Client: How does an antibody grip a site where basic side chains crowd around a glutamate and a few hydrophobic residues? My target is a bacterial DUF2442 domain-containing protein.

Its sequence is: MIWITEAEYIREYKIRLVFNTGAEGIADLEDVLKNDKREIFRLTAKPGNFTKFRVEADTLVWDTGLDLAPEFLFDCVKLGEMVRG

The starting antibody Fv is: VH: DVQLQESGPSLVKPSQTLSLTCSVTGDSFEYSAYSWIRKFPGNRLEYMGYVLNEEIKFYNPSLKSRISITRDTSKNQYYLDLNSVTTEDTATYYCANSALAYWGQGTLVTVSA VL: DIVLTQSPATLSVTPGNSVSLSCRASQSIESYLHWYQQKSHESPRLLIKAATTLESGIPSRFSGSGSGTDFTLSINSVETEDFGMYFCQQDYDPLDTFGGGTKLEIK

Structure prediction before any mutation:
């Protein structure tokens, strides 16, 4: 079972994530947010909304109400560069 | 293809609740959010808020506890309730999609004794 | 709130001439700036989205430029149908805001 332990805003649509597995890396969420037709993704892509996130109940949650599953976010980090902490 | 139309009273007395309906026809997006915007005399535009669903809403802080925006999915209708109105709430009220690309024709609401 | 300041408040032009309208933001909004036209007794009409992208169906004499805090709407060879109000709007912040408008009128 994978869950997120830390999340830190870096810049643009990039968030540094740390998982319970010890894995850590940067998830770039620009394409995820901008390519989905559901309005919640557009609302979360507003820069003033994107920076308002928190780790809650093992997932990443925004003030807009969007949440993203830890497994999905782990795959986002795997597509980028992974760093073991 | 998407059309929006505002309806409701054109005259409201001070201290009453202003209630408007936005009817959406055509190809509506299931995941769309809808907004209310008003234009005051003198051409000042004010964003009032949006509703996506029962849990996901946004209200302009300046309207705080006076505003409620709701939806009835079965009727494709969205509602604005603005409580305790004064003459300063006299404006043309528009509904629009949340990206503000599609607007209704607007309805003038006058608040007067 | 992000304040958008439009100038001039009124712009008089003879049809056929070109004009530029200014919108300035109180903080950087990157390219989250949109332009609308509103004629008398009509609803706002989206002209330009994301500072520079011409909306489908809008004549090519309209163009937008700028990023950050300073934005410009340009109208090449103004036509009689172009007279009316022009507003900028930002959606960078959770609360959308509008500029005070520029009235484009016949000289």
């Amino acid at each position: 079972m994978i869950w997120i332990t830390e999340a830190e805003y870096i810049r643009e649509y990039k968030i540094r994530l740390v998982f319970n597995t010890g894995a850590e890396g940067i998830a770039d969420l620009e394409d995820v947010l901008k390519n989905d037709k559901r309005e919640i993704f557009r609302l979360t892509a507003k820069p003033g909304n994107f920076t308002k996130f928190r780790v809650e109940a093992d997932t990443l949650v925004w003030d807009t109400g969007l949440d993203l599953a830890p497994e999905f976010l782990f795959d986002c980090v795997k597509l980028g560069e992974m760093v073991r902490g | 293809d998407v059309q929006l139309q505002e309806s409701g009273p054109s005259l409201v007395k001070p201290s009453q609740t202003l209630s408007l309906t936005c009817s959406v026809t055509g190809d509506s997006f299931e995941y769309s959010a809808y907004s209310w915007i008003r234009k005051f005399p003198g051409n000042r535009l004010e964003y009032m808020g949006y509703v996506l669903n029962e849990e996901i809403k946004f209200y302009n802080p300046s309207l705080k506890s006076r505003i409620s925006i709701t939806r009835d999915t079965s009727k494709n209708q969205y509602y604005l309730d603005l409580n305790s109105v004064t003459t300063e709430d006299t404006a043309t009220y528009y509904c629009a999609n949340s990206a503000l690309a599609y607007w209704g024709q607007g309805t003038l609401v006058t608040v007067s004794a | 709130d992000i304040v958008l300041t439009q100038s001039p408040a009124t712009l008089s032009v003879t049809p056929g001439n070109s004009v530029s309208l200014s919108c300035r933001a109180s903080q950087s909004i990157e390219s989250y700036l949109h332009w609308y036209q509103q004629k008398s007794h009509e609803s706002p009409r989206l002209l330009i989205k994301a500072a520079t992208t011409l909306e489908s169906g809008i004549p090519s004499r309209f163009s937008g430029s700028g990023s950050g805090t300073d934005f410009t709407l340009s109208i090449n060879s103004v036509e009689t149908e172009d007279f009316g109000m022009y507003f900028c709007q930002q959606d960078y912040d959770p609360l959308d805001t509008f500029g005070g408008g520029t009235k484009l009128e016949i000289k």

Consultant: It has to accommodate both charge and shape: target R42, K46 and K52 are positive, E39 is negative, and I40, L43 and P47 are nonpolar. All structures and effects here come from computation, not from experiment. Numbering is sequential along each chain, and each mutant is compared with the baseline, the best design so far.

Client: What happens with heavy-chain S to D at position 28, plus light-chain Y to W at position 32 and D to Y at position 96?

Consultant: This mutant is predicted to destabilize the complex greatly. Originally, light-chain Y32 hydrogen-bonds to target Y13, light-chain D96 pairs with target K46, and heavy-chain S28 has no steady contact. No reliable pose emerges, so the cause is unclear.

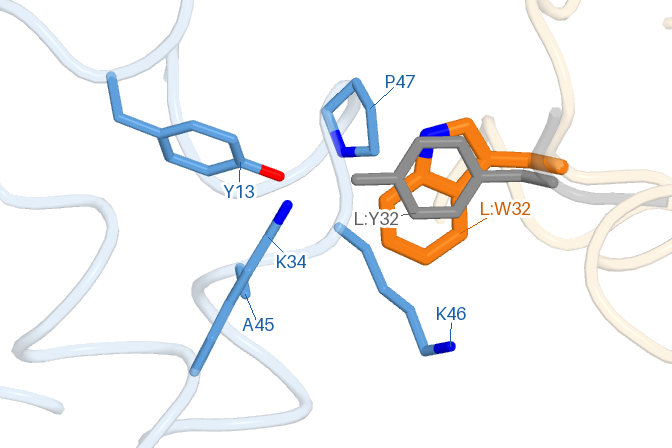
Light-chain Y to W at position 32, with the old side chain gray, the new one orange and target residues, including Y13 and P47, blue. Each close-up shows one of several predicted models, with close polar atoms joined by dashes; the text follows the consensus of the predictions, so the two can differ.

Client: And light-chain Y to W at position 32 with heavy-chain I to T at position 56?

Consultant: Predicted binding is essentially unchanged, so the baseline stays. The tryptophan trades the target Y13 hydrogen bond for broader packing across A45, K46 and P47. The threonine trades packing against target I40 for a hydrogen bond to the T64 backbone. These exchanges may balance out.

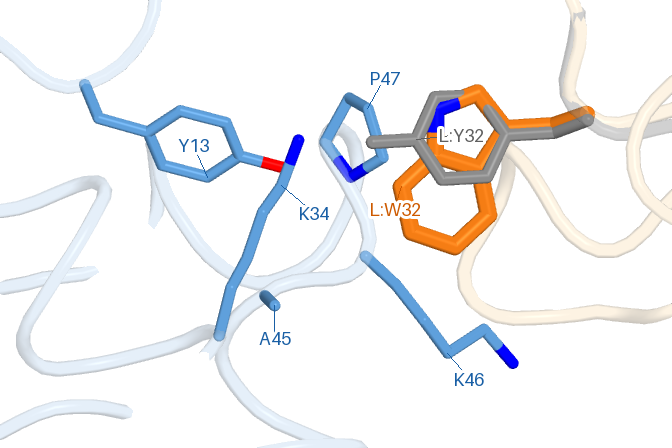
Light-chain Y to W at position 32, beside target A45, K46 and P47.

Client: What about heavy-chain I to L at position 56, with light-chain Y to S at position 32 and Y to F at position 92?

Consultant: That is predicted to impair binding severely. Both tyrosines rest against target P47 in the baseline. Serine would offer less surface there, but the mutant's placement is too uncertain to confirm this.

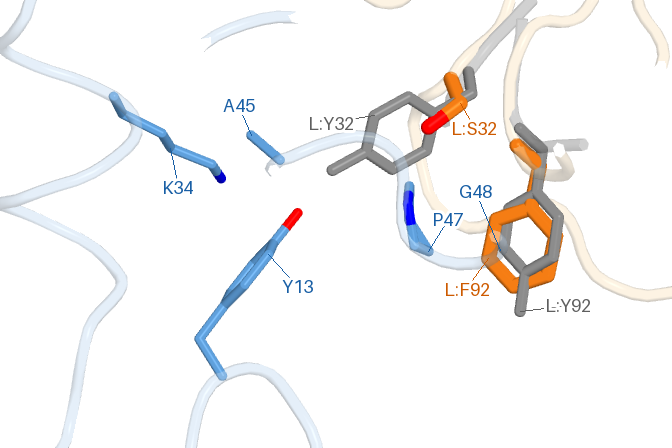
Light-chain Y to S at position 32 and Y to F at position 92, around target P47.

Client: Suppose heavy-chain I to L at position 56 accompanies light-chain D to N at position 91?

Consultant: The pair is predicted to destabilize the complex strongly. Leucine meets target G65 instead of I40, while neutral asparagine loses aspartate's salt bridge to target R42. Removing negative charge beside this basic patch plausibly hurts.

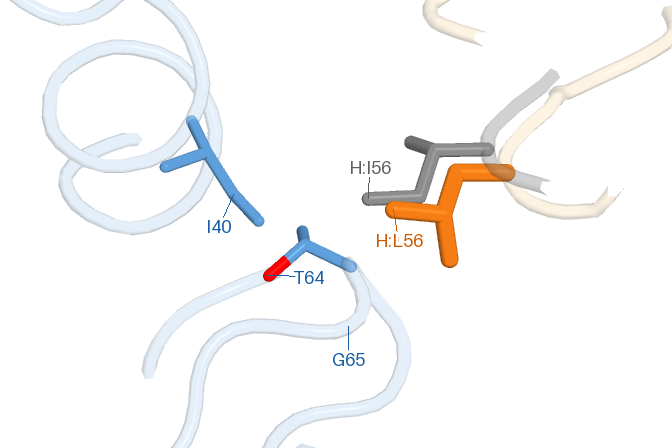
Heavy-chain I to L at position 56, near target I40 and G65.

Client: How about heavy-chain S to I at position 98 and light-chain Y to L at position 32?

Consultant: They are predicted to impair binding. Isoleucine lies against target E39 and L43 but cannot reproduce serine's side-chain hydrogen bonds to E39 and R42. Leucine keeps target P47 but loses Y13, and light-chain D91 loses its salt bridge. Packing apparently fails to repay the polar losses.

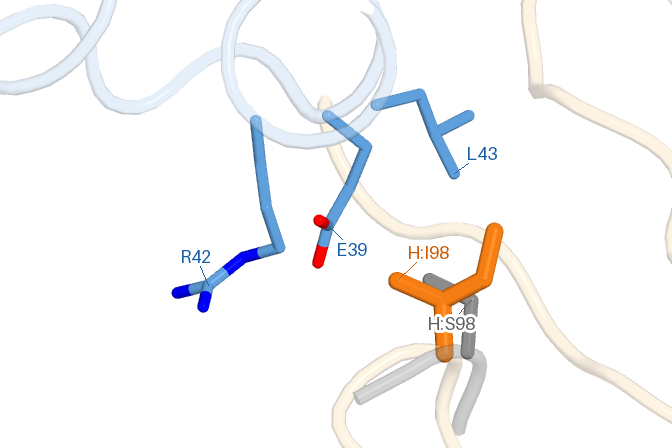
Heavy-chain S to I at position 98, among target E39, R42 and L43.

Client: In the light chain, what of S to D at position 31, Y to W at position 32 and P to S at position 94?

Consultant: Together they are predicted to improve binding, and become the baseline. Light-chain S94 keeps the backbone bond to target K46 and adds hydrogen bonds to N49 and K52, which proline's ring cannot make. The tryptophan again covers target A45 through P47, while the aspartate finds no steady partner. No substitution's contribution is isolated.

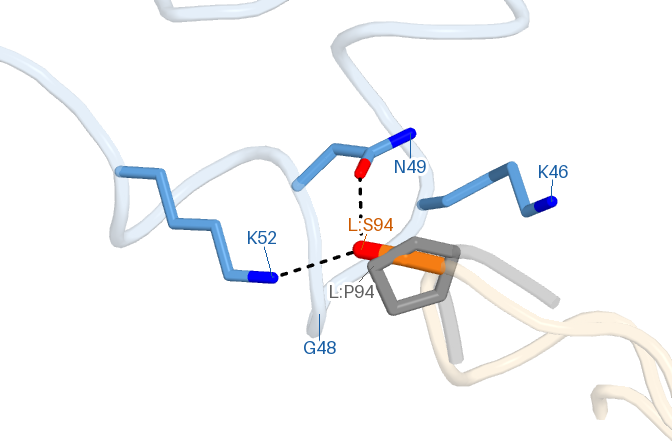
Light-chain P to S at position 94, near target K46, N49 and K52.

Client: What about heavy-chain Y to F at position 31 and L to Q at position 52, with light-chain S to I at position 94?

Consultant: These are predicted to destabilize the complex greatly, leaving no dependable pose. Isoleucine lacks the hydroxyl that reaches target N49 and K52, and the heavy-chain substitutions might disturb packing against target R38 and I40.

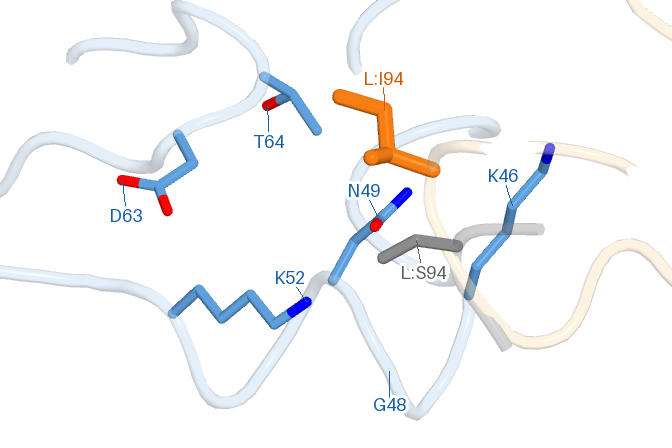
Light-chain S to I at position 94, beside target N49 and K52.

Client: And heavy-chain L to D at position 52 with light-chain Y to L at position 92?

Consultant: This is predicted to impair binding sharply. Light-chain L92 preserves tyrosine's contacts, although its neighbours lose backbone bonds to target K46. Heavy-chain D52 gives up packing against target I40, probably a poor partner for a carboxylate.

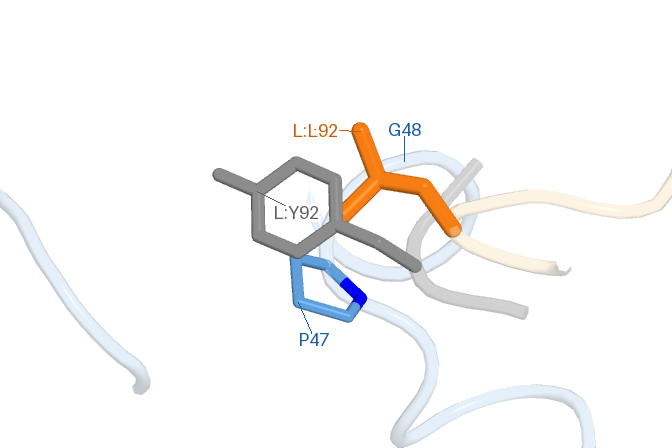
Light-chain Y to L at position 92, with target P47 and G48.

Client: How do heavy-chain I to V at position 56 and light-chain D to G at position 93 fare?

Consultant: Predicted stability is about the same, and neither is kept. Valine settles against target T64, which isoleucine only grazes. Glycine retains the backbone bond to target K46, an interaction that needs no side chain.

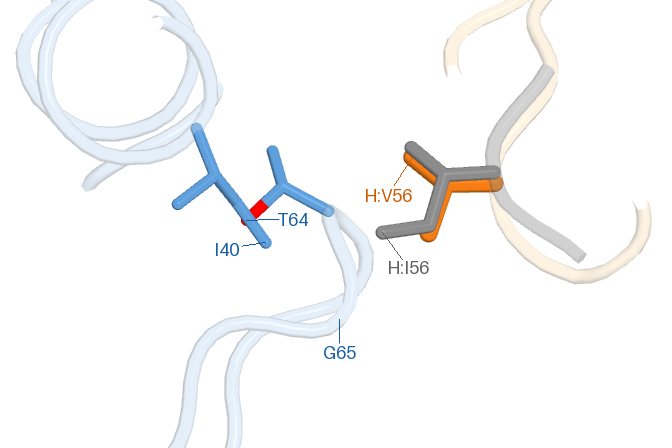
Heavy-chain I to V at position 56, near target I40 and T64.

Client: What follows from heavy-chain A to I at position 33 and light-chain Y to S at position 92?

Consultant: They are predicted to destabilize the complex. Isoleucine adds packing against target E39 and L43, and serine maintains the contacts with target P47 and G48. However, two light-chain backbone bonds to target K46 disappear, as does heavy-chain A99's contact with target R42, perhaps outweighing the gains.

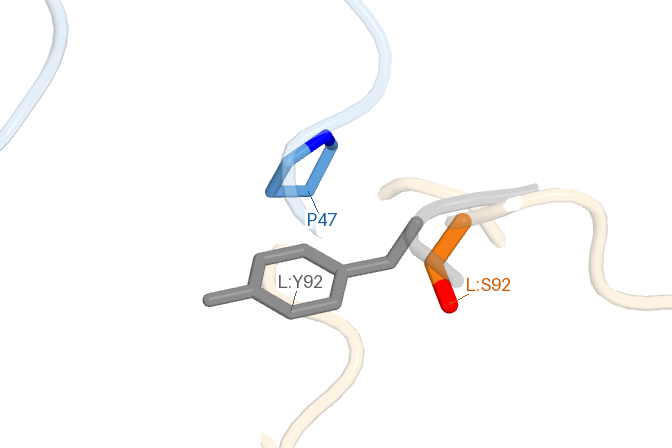
Light-chain Y to S at position 92, beside target P47.

Client: And heavy-chain S to P at position 98, with light-chain D to W at position 93 and S to R at position 94?

Consultant: This mutant is predicted to impair binding severely, and cannot be placed reliably. Proline removes the hydroxyl serving target E39 and R42, while arginine might be repelled by target K46 and K52.

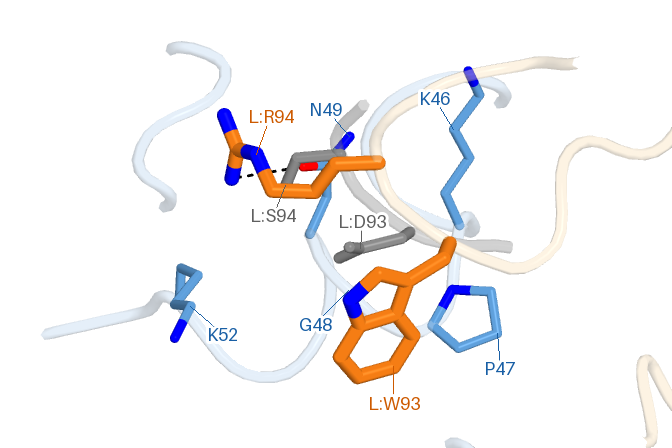
Light-chain D to W at position 93 and S to R at position 94, near target K46 and K52.

Client: In the heavy chain, what about S to N at position 32 and I to T at position 56?

Consultant: The pair is predicted to stabilize the complex and is carried forward. Threonine replaces a glancing contact with a hydrogen bond to the target T64 backbone, asparagine just brushes target E39, and light-chain S94 gains a bond to the target G48 backbone. The same threonine appears in an earlier neutral mutant, so context may matter.

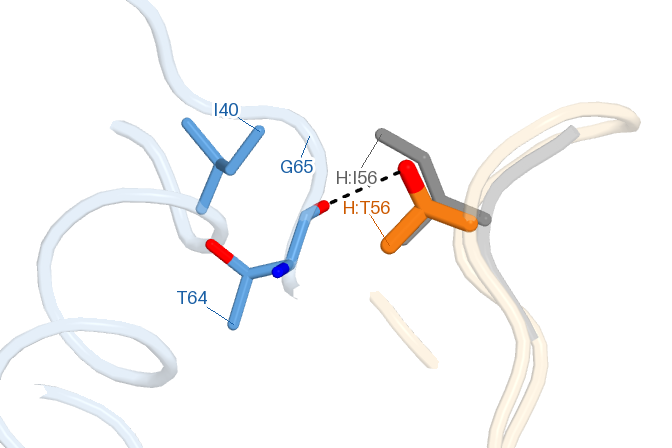
Heavy-chain I to T at position 56, beside target T64 and G65.

Client: What of light-chain D to F at position 91 and Y to F at position 92?

Consultant: These are predicted to impair binding. Light-chain F92 keeps tyrosine's contacts, but F91 forfeits the salt bridge to target R42 and hardly reaches target K46. Lost charge is again a plausible cause.

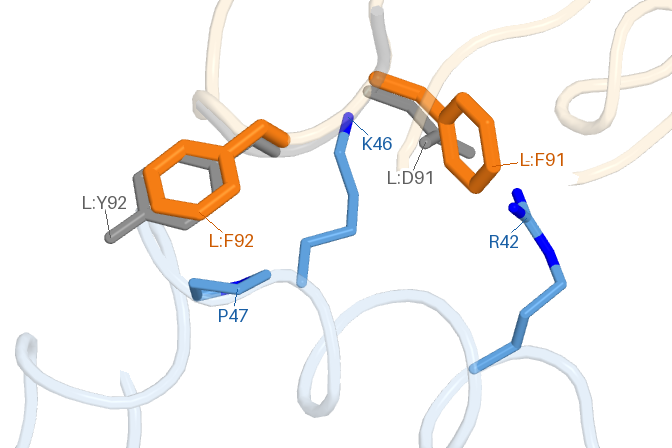
Light-chain D to F at position 91 and Y to F at position 92, near target R42, K46 and P47.

Client: And heavy-chain A to R at position 33 and Y to F at position 50, with light-chain D to N at position 91?

Consultant: The combination is predicted to destabilize the complex strongly. Arginine gains a salt bridge to target E39 but approaches positive K46. Phenylalanine retains target L43, while asparagine loses the bridge to target R42. The pose shifts, breaking heavy-chain contacts with target I40 and T64.

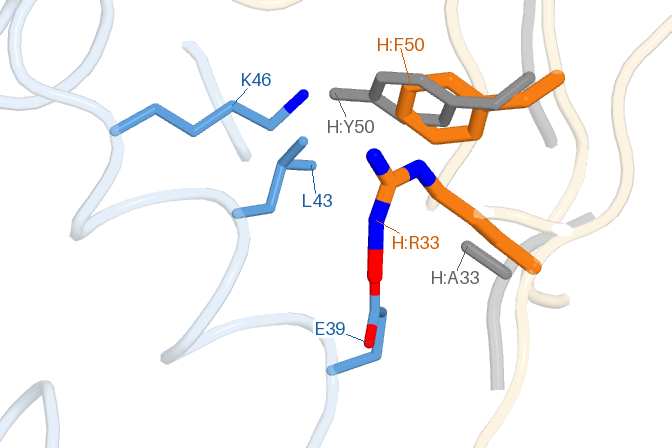
Heavy-chain A to R at position 33 and Y to F at position 50, with target E39, L43 and K46.

Client: How about heavy-chain T to S at position 56 and light-chain D to Y at position 96?

Consultant: This mutant is predicted to improve binding and becomes the baseline. Serine keeps the bond to target T64, and tyrosine packs against target K46 in place of a salt bridge. Light-chain D91 switches from target R42 to K46, while heavy-chain A33 and L52 gain contacts with target E39. This rearrangement seems to outweigh the reduced contact with target R42.

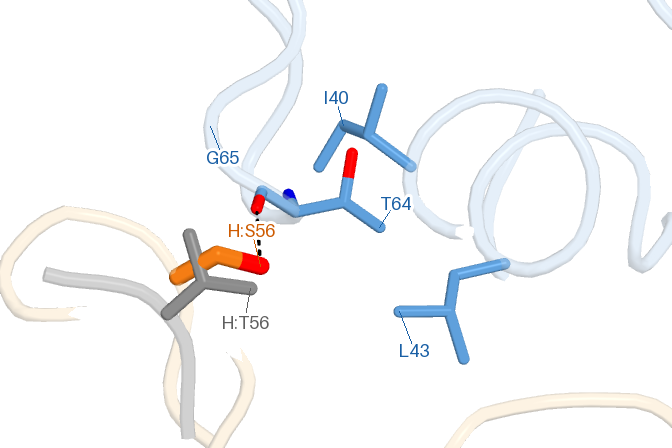
Heavy-chain T to S at position 56, near target I40 and T64.

Client: What about heavy-chain Y to L at position 31, with light-chain D to H at position 91 and D to L at position 93?

Consultant: They are predicted to impair binding greatly. No trustworthy pose results, but the replaced aspartates pair with target K46 and K52, so lost charge attraction is a reasonable inference.

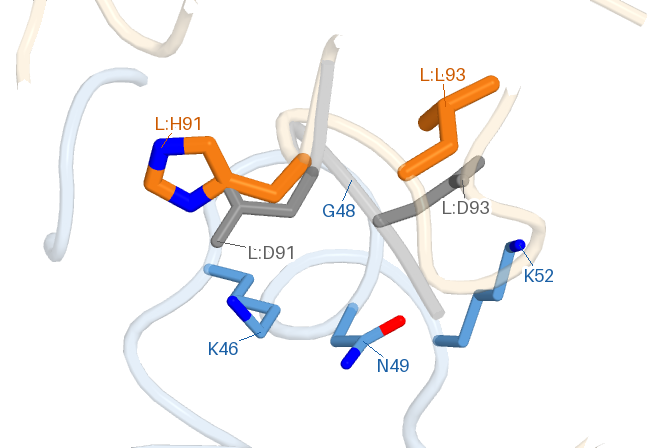
Light-chain D to H at position 91 and D to L at position 93, overlaid on the baseline pose near target K46 and K52.

Client: And light-chain D to Y at position 91 with S to G at position 94?

Consultant: That is predicted to destabilize the complex severely. It removes the carboxylate facing target K46 and the hydroxyl bonded to target N49. Either loss could matter, but the new geometry is unresolved.

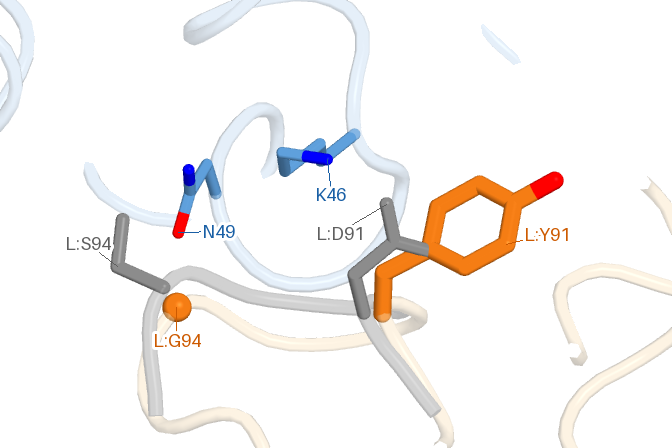
Light-chain D to Y at position 91 and S to G at position 94, overlaid on the baseline pose near target K46 and N49.

Client: Which design comes out best?

Consultant: The one carrying heavy-chain N32 and S56 with light-chain D31, W32, S94 and Y96. It is predicted to improve binding greatly over the start, with a confidently modelled interface.

Its sequence is: VH: DVQLQESGPSLVKPSQTLSLTCSVTGDSFEYNAYSWIRKFPGNRLEYMGYVLNEESKFYNPSLKSRISITRDTSKNQYYLDLNSVTTEDTATYYCANSALAYWGQGTLVTVSA VL: DIVLTQSPATLSVTPGNSVSLSCRASQSIEDWLHWYQQKSHESPRLLIKAATTLESGIPSRFSGSGSGTDFTLSINSVETEDFGMYFCQQDYDSLYTFGGGTKLEIK

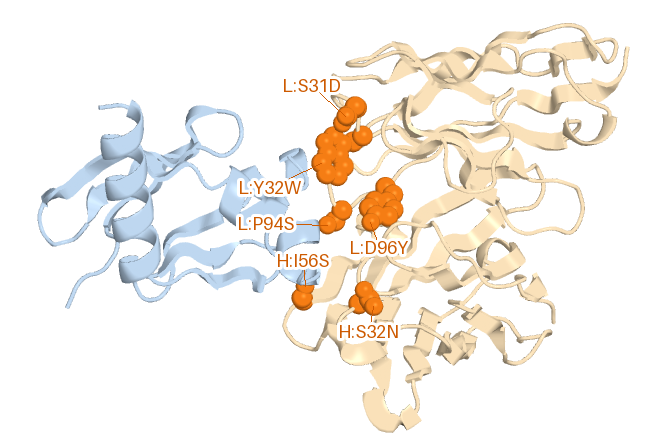
The final complex, with the target pale blue, the binder pale orange and side chains that differ from the start as orange spheres.

Client: So what does this target want from a binder?

Consultant: In the light chain, the predictions favor acidic D91 facing target K46, small polar S94 beside target N49, and aromatic W32, Y92 and Y96 covering target K46 through G48. Light-chain D93 pairs with target K52, though glycine is tolerated there in an earlier baseline.

In the heavy chain, they favor hydrophobic Y50 and L52 against target L43 and I40, compact A33 beside target E39, a small hydroxyl side chain at position 56 for the target T64 backbone, and S98 linking target E39 and R42.

Because the substitutions come in groups, these preferences are inferences. They argue against removing the charge at light-chain 91, replacing light-chain Y92, losing the hydroxyl at light-chain 94 or heavy-chain 98, making heavy-chain 52 polar, or adding positive charge near the target's lysines.